Client: The target is the bacterial tRNA methyltransferase TrmO: MTNINFNPIGYIKSPFEKIEEIPPQSIYANDKKAIIEINQEYVDGLKGLDKLSHIIVLFYFNKSKDYSLITHTPWSKEKKGVFSTRSPRRPNAIGLSIVKLLKVTGNKVIIQGVDMLHGTPILDIKPYSKKLNP

The starting minibinder is: FSWIEKLSVDEAKKFIDLLFNQLRILFKKKNKSAEDKKRIEEIFDMLHIASKKLLENGHEEDLLAWSRLYYYFYDRFQ

Structure prediction before any mutation:
């Protein structure tokens, strides 16, 4: 068996220290801003990113310690496997957010529609558009 | 809670915001009474109904942020 290890590509500076501070609004209506600071060794990977209106941010729920293979969704009491949900209490606590890209300057990626806590480790960034994500 | 099913999509969104604000207030209490715990359970039931309405009307993107808040409160209540 091969162990899997991820090195964060950067960290987010967000206005939210605690999850309950995050507004319960859609990411498209949420006007809160944050900065992803990319580690200098990965900055060249940002080339061309500034042409995008939206990006996918993959991050780690670093404060989630436990998991449950059976849970439910917010819209149903029906029990489901965790992979049919967005619960952060999953074996590998990888999070996914779609955010508006405001600006790329140096190693800083400035975004809007933020639902991540300050200090959250960023694992990857991918382009998002209707054409790329049908 | 059948009246929740009759809300418009916009009314349901506002109601969900209200429910999460009530959860924030209740979860700040150091000692929760039996009445507080019953109210929290009622709020989760109402969130199920209101969120289902949004899902059935194609508003799943609104539920992404709400799902994170839901699991935060639900896991801490257990």
């Amino acid at each position: 068996m091969t162990n899997i290890n991820f090195n964060p590509i950067g960290y987010i500076k967000s206005p939210f220290e605690k999850i309950e501070e995050i507004p319960p609004q859609s990411i498209y209506a949420n006007d809160k801003k944050a900065i992803i600071e990319i580690n200098q060794e990965y900055v060249d990977g940002l080339k061309g990113l500034d042409k995008l209106s939206h990006i996918i941010v993959l991050f780690y729920f670093n404060k989630s310690k436990d998991y449950s293979l059976i849970t439910h969704t917010p819209w149903s009491k029906e029990k489901k496997g965790v992979f049919s949900t967005r619960s952060p209490r999953r074996p590998n606590a990888i999070g996914l957010s779609i955010v508006k890209l405001l600006k790329v300057t140096g190693n800083k990626v400035i975004i809007q529609g933020v639902d991540m806590l300050h200090g959250t480790p960023i694992l990857d960034i991918k382009p998002y558009s209707k054409k790329l994500n049908p | 809670f059948s009246w929740i099913e009759k809300l418009s999509v916009d009314e349901a969104k506002k109601f969900i915001d209200l429910l999460f604000n009530q959860l924030r207030i209740l979860f700040k209490k150091k000692n929760k009474s039996a009445e507080d715990k019953k109210r929290i359970e009622e709020i989760f039931d109402m969130l199920h109904i209101a969120s289902k309405k949004l899902l059935e009307n194609g508003h799943e993107e609104d539920l992404l942020a709400w799902s994170r808040l839901y699991y935060y409160f639900y896991d801490r209540f257990q």

Where do they meet?

Consultant: The binder's helix 2 faces the target around P24, and helix 3 meets the target loop from H72 to K77. Helix 4 spans both and reaches the target's F59, F61, R86 to R89, and D115. Structures and outcomes here are all computed, so experiments might disagree.

Client: Each step alters the incumbent, the best design so far. I name binder residues, then their target contacts. S51 in helix 3 rests on W75, while E61 in helix 4 has no lasting partner. Do S51->T and E61->N compromise predicted binding?

Consultant: No, they roughly match the starting design, which stays. T51 keeps W75 and hydrogen-bonds to P74's backbone, to no evident benefit. N61 only grazes the target.

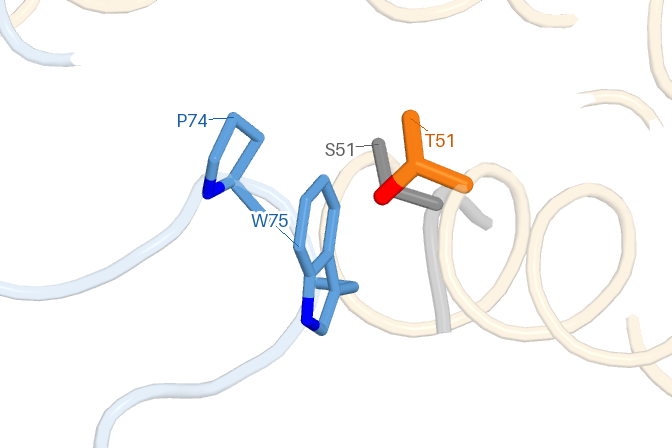
S51->T beside target P74 and W75, with the old side chain gray, the new one orange and target residues blue. Here and below, any dashes link polar atoms that lie close in one sampled model; the text goes by what most predictions agree on, which may be fewer bonds.

Client: L47 brushes P74, and D75 forms a salt bridge with R89. True or false: L47->Y with D75->E would favor binding.

Consultant: False; binding is predicted to weaken, and no reliable pose emerges. Glutamate keeps the charge, so its extra length or the tyrosine's bulk may be responsible.

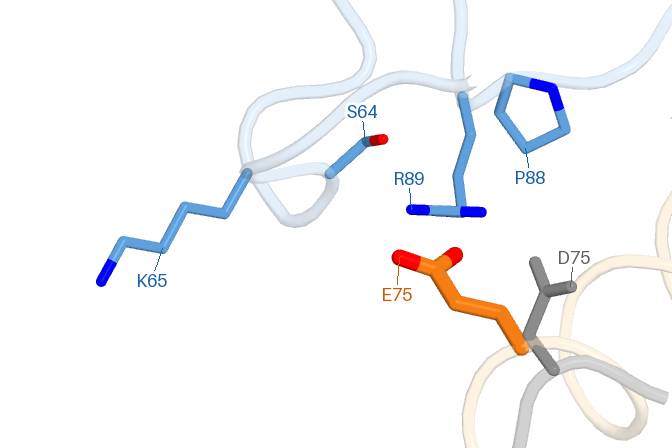
D75->E near target S64, K65, P88 and R89.

Client: R24 in helix 2 hydrogen-bonds to the backbone of E20 and I22. Does R24->E, with L47->S beside P74, improve modelled affinity?

Consultant: No, it drops, and the binder's placement is uncertain. Glutamate cannot donate those bonds and may repel the target's E20, though S47 could also contribute.

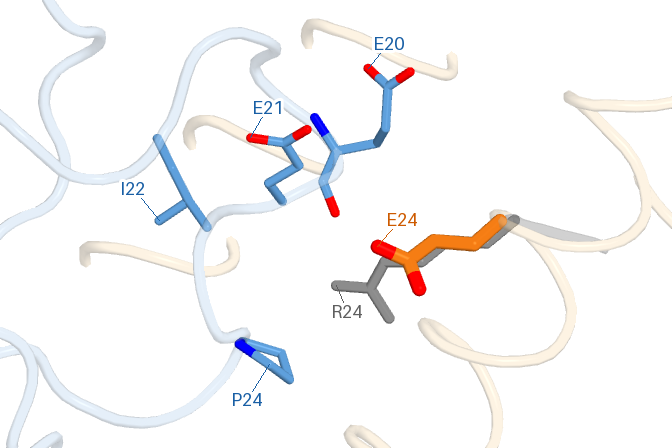
R24->E near target E20, E21, I22 and P24.

Client: S67 in helix 4 skims P74 and W75. Does a variant with R24->K and S67->I outperform the incumbent?

Consultant: No, they are predicted to perform alike. K24 retains the bond to E20 but not I22, and I67 lies against R86. Another positively charged donor seems acceptable at 24.

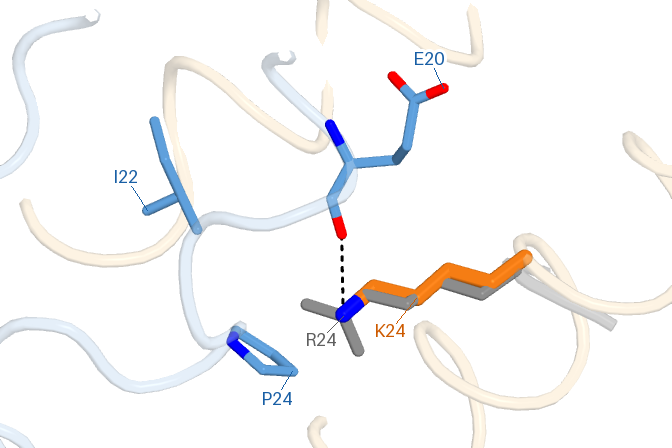
R24->K with target E20, I22 and P24.

Client: H48 bonds to P74's backbone and leans on K77, S51 touches W75, and W66 covers P24. Is binding gained or reduced with H48->T, S51->M and W66->Y?

Consultant: Gained, in the prediction, so all three carry forward. T48 keeps the backbone bond and fits against W75 and S76, M51 covers P74 and W75, and Y66 stays on P24. The binder's R68 adds a bond to the target's L96 backbone. A snugger fit around the loop may help, but no swap is tested alone.

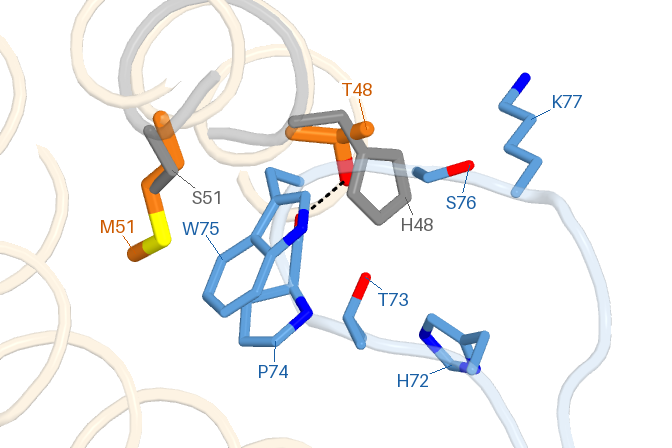
H48->T and S51->M along the target loop from H72 to K77.

Client: Alongside those T48 and Y66 contacts, K52 grazes W75. Do T48->S, K52->Q and Y66->H compromise binding?

Consultant: Yes, they are expected to. S48 keeps its bond but loses S76, Q52 remains peripheral, and H66 adds a bond to P24's backbone. Smaller side chains at 48 and 66 may bury less surface.

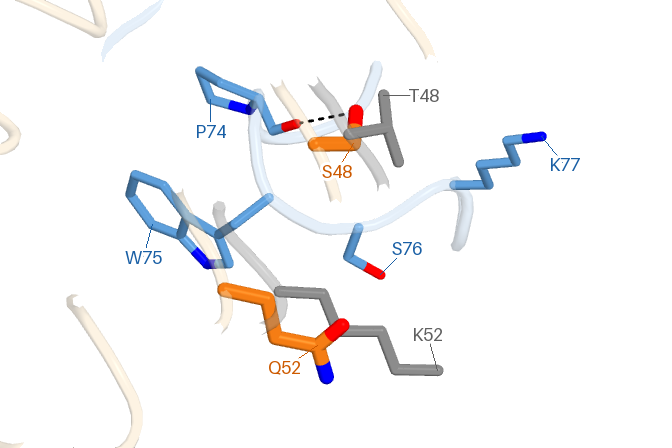
T48->S and K52->Q near target P74, W75, S76 and K77.

Client: L64 touches R86, and Y74 touches H72. R68 lies against F59 and F61, bonds to L96 and S97, and pairs with D115. True or false: L64->Y, R68->V and Y74->N would favor binding.

Consultant: False; the prediction is poorer, with no dependable pose. Valine lacks arginine's reach and charge, a plausible cause among the three.

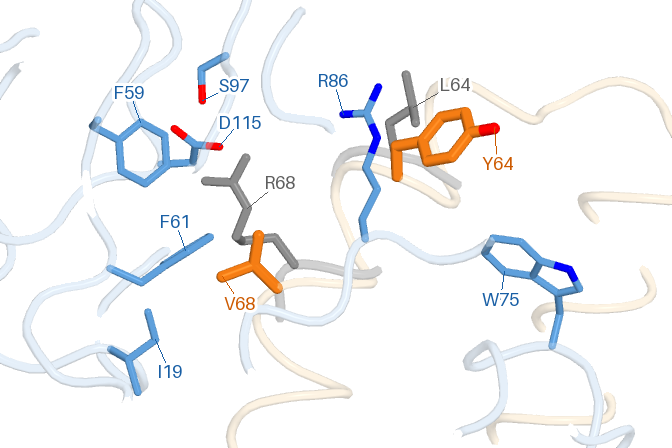
R68->V and L64->Y near target F59, F61, R86 and D115.

Client: L55 rests on W75. Y71 bonds to H72's backbone and nestles against P74, R86, S87 and P88. Do L55->M and Y71->W improve affinity?

Consultant: Yes, predicted affinity improves greatly, making this the incumbent. M55 keeps W75, while W71 trades the hydrogen bond for packing on H72 and retains its other neighbors. The larger ring probably fills the hollow better, though M55 may share the credit. The binder's Y72 also gains the target's D115 and L117.

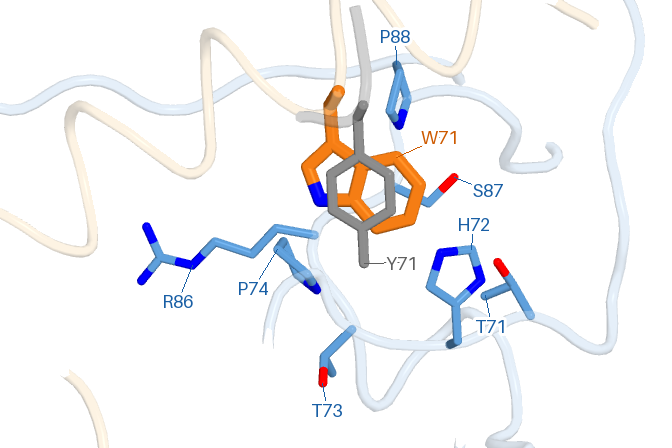
Y71->W among target H72, P74, R86, S87 and P88.

Client: R24 and K28 both meet E20, and R68 holds its network around D115. Does a variant with R24->S, K28->E and R68->F outperform the incumbent?

Consultant: No, it is predicted to underperform badly, with no convincing pose. Three positive charges vanish opposite acidic target residues, and phenylalanine cannot replace arginine's hydrogen bonds.

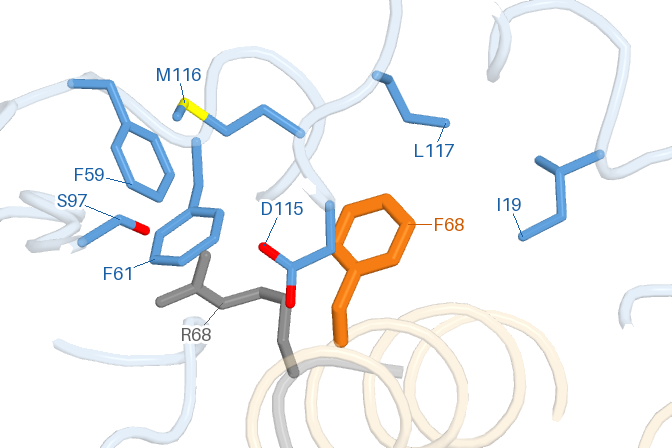
R68->F near target F59, F61, S97 and D115.

Client: K52 lies on W75, with R24 and R68 placed as before. Is binding gained or reduced with R24->M, K52->E and R68->N?

Consultant: Sharply reduced, by prediction. M24 packs along I22 to P24 without bonding to E20, and E52 scarcely reaches W75. N68 bonds to D115 but loses the salt bridge, F59, F61, L96 and S97, suggesting that a short polar group is insufficient.

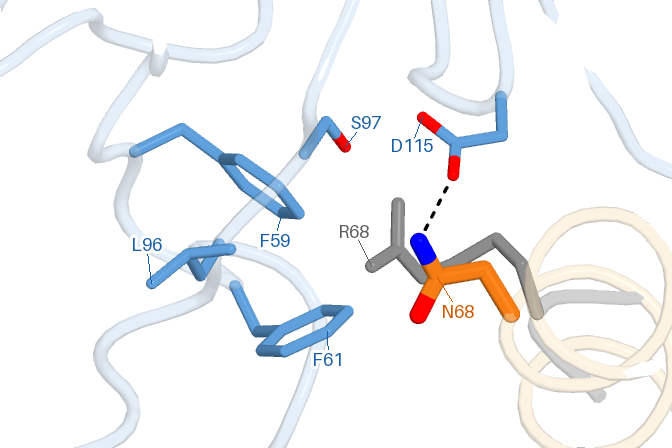
R68->N with target F59, F61, L96, S97 and D115.

Client: L63 packs against W75, L64 brushes R86, and Y70 bonds to H72 while resting on P74. Do L63->W, L64->I and Y70->F compromise binding?

Consultant: Yes, severely in the model, which finds no trustworthy pose. F70 lacks the hydroxyl for bonding to H72, and W63 may crowd the target's W75.

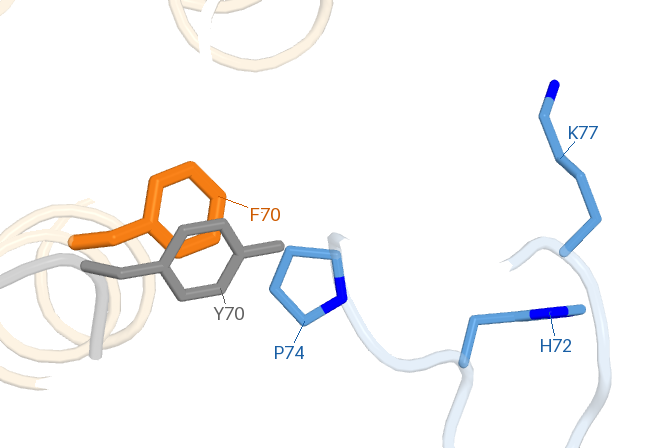
Y70->F near target H72, P74 and K77.

Client: D17 in helix 2 touches P24 and Q25. True or false: D17->E, with L64->A near R86 and Y70->R at H72, would favor binding.

Consultant: False; predicted binding falls steeply. E17 keeps both neighbors, and A64 has none. R70 retains P74 but loses H72, as do the binder's W71 and Y74, so the tyrosine may help seat this aromatic group.

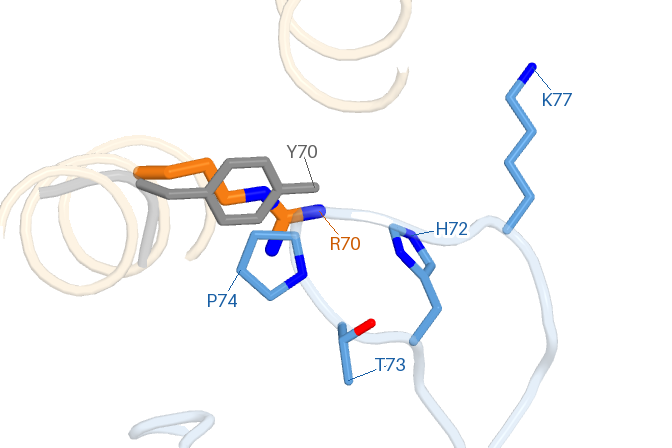
Y70->R with target H72, T73, P74 and K77.

Client: L69 sits against I22 and P24. Does L69->R, with D17->N by P24 and L64->F by R86, improve affinity?

Consultant: No, computed affinity drops. R69 adds backbone bonds to P23 and P24, but N17 loses Q25 and F64 finds no stable partner. Burying a charge on this nonpolar patch may cost more than those bonds return.

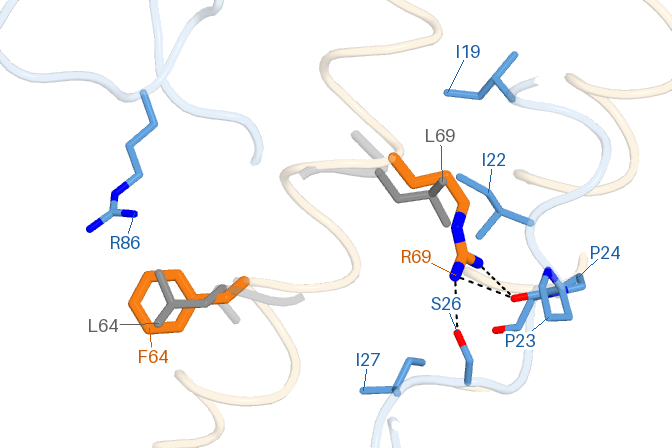
L69->R and L64->F near target I22, P23, P24 and R86.

Client: T48 bonds to P74's backbone and lines the loop through K77, while M51 covers P74 and W75. Does a variant with T48->Q and M51->A outperform the incumbent?

Consultant: No, their predictions are about level, so the incumbent stays. Q48 packs on P74 and W75 without the bond, and A51 touches only W75. The binder's K13 and F20 gain the target's Y28 and I27, perhaps compensating.

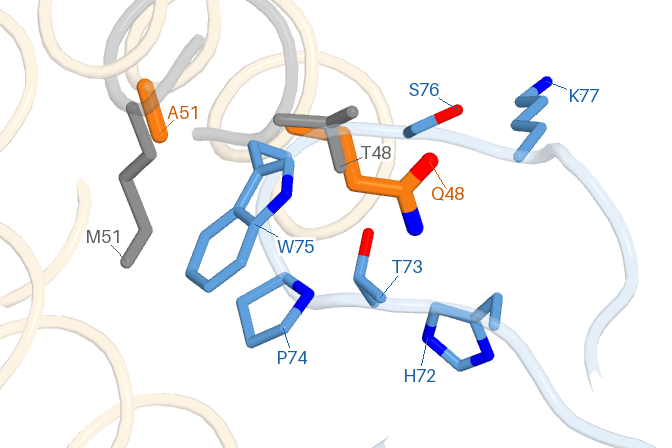
T48->Q and M51->A along the target loop from H72 to K77.

Client: F44 has no regular partner, L64 grazes R86, and S67 skims P74 and W75. Is binding gained or reduced with F44->Q, L64->M and S67->W?

Consultant: Heavily reduced in the model, with no settled pose. Tryptophan may be too large at 67, where isoleucine was tolerated, or losing F44 may unsettle the binder's fold.

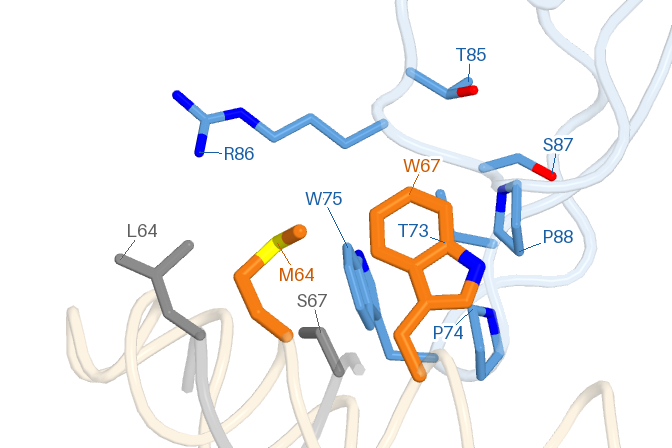
S67->W and L64->M near target P74, W75 and R86.

Client: D17 touches P24 and Q25, and M51 covers P74 and W75. Y72 packs against I19, I22, F61 and L117, bonding to the backbone of D115 and L117. Do D17->M, M51->A and Y72->L compromise binding?

Consultant: No, they are a predicted improvement and carry forward. M17 extends to Y28, A51 keeps W75, and L72 keeps only I19. The binder's K13 and F20 again reach the target's Y28 and I27. Better nonpolar packing by helix 2 may outweigh the losses, but the contacts do not fully explain the gain.

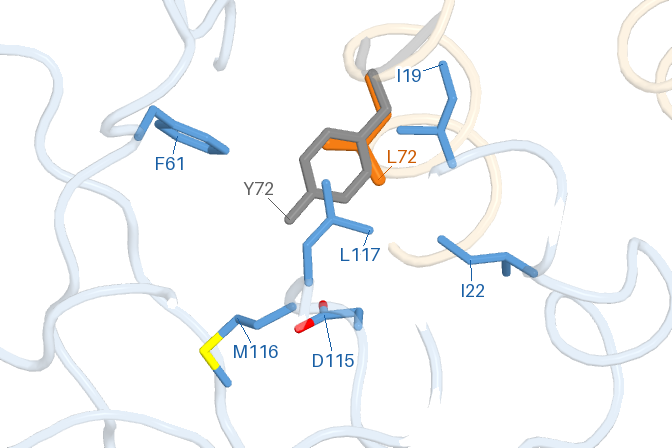
Y72->L near target I19, I22, F61, D115 and L117.

Client: T48 touches W75 and S76, R68 pairs with D115, and W71 fills the hollow by P88. True or false: T48->F, R68->L and W71->E would favor binding.

Consultant: False; the prediction is far poorer and the pose unresolved. Leucine cannot form the salt bridge, and glutamate probably fills the tryptophan's space badly.

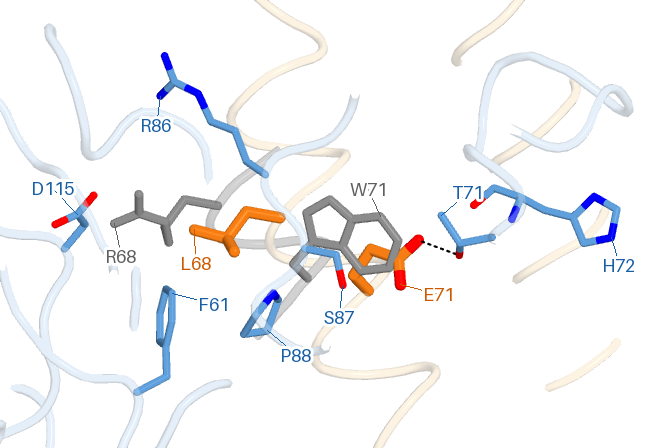
W71->E and R68->L near target F61, H72, P88 and D115.

Client: L54 brushes Y28, R68 retains its network, and D75 bonds to S64 and pairs with R89. Do L54->N, R68->Y and D75->K improve affinity?

Consultant: No, expected affinity plunges, with no credible pose. The swaps remove the charges needed for both salt bridges, and K75 may repel the target's R89.

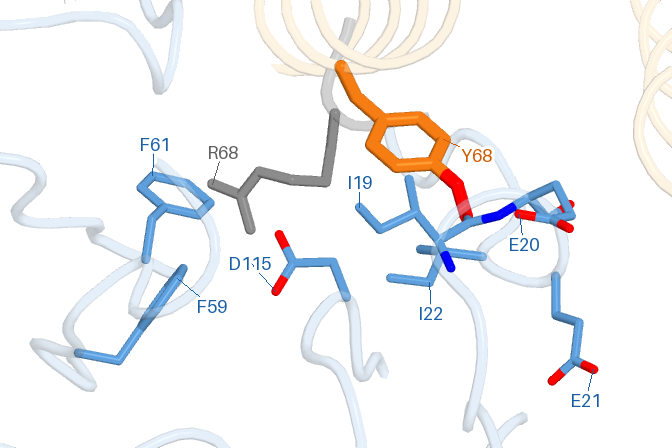
R68->Y near target I19, F59, F61 and D115.

Client: Which design is best overall, and what does the target want?

Consultant: The incumbent formed by D17->M, M51->A and Y72->L, which also carries T48, M55, Y66 and W71. Its interface is confidently modelled, and it is predicted to bind far better than the start: FSWIEKLSVDEAKKFIMLLFNQLRILFKKKNKSAEDKKRIEEIFDMLTIAAKKLMENGHEEDLLAYSRLYWLFYDRFQ

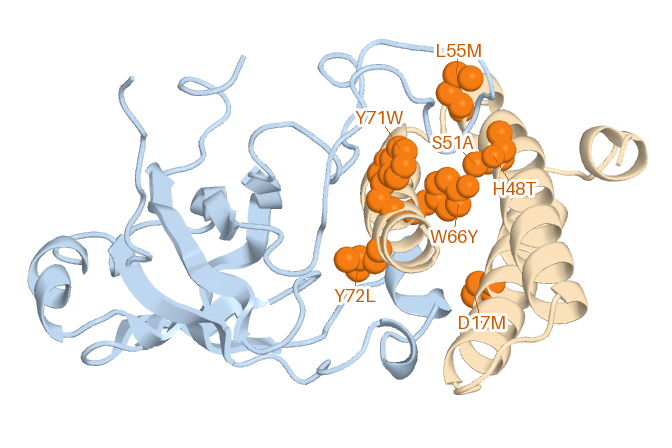
The final complex, with the target pale blue, the binder pale orange and side chains changed from the start as orange spheres.

Consultant: The predictions favor an interface centered on helix 4. Keep arginine at 68, long enough to lie against the target's F59 and F61 and charged to pair with D115. Every design replacing it fares worse, though always with other swaps present. They also favor tryptophan at 71 for the hollow by the target's P88, tyrosine at 70 to bond to H72, and aspartate at 75 opposite R89.

Around that core, they favor a positive hydrogen-bond donor at 24 facing the target's E20, and nonpolar side chains at 17, 69 and 72 along its I19 to Y28 stretch. Beside its W75, threonine at 48 and methionine at 55 fit, and 51 accepts several sizes. They suggest avoiding acids facing the target's E20, positive charge at 69 or 75, and tryptophan at 63 or 67. An added hydrogen bond alone is no assurance of a better prediction.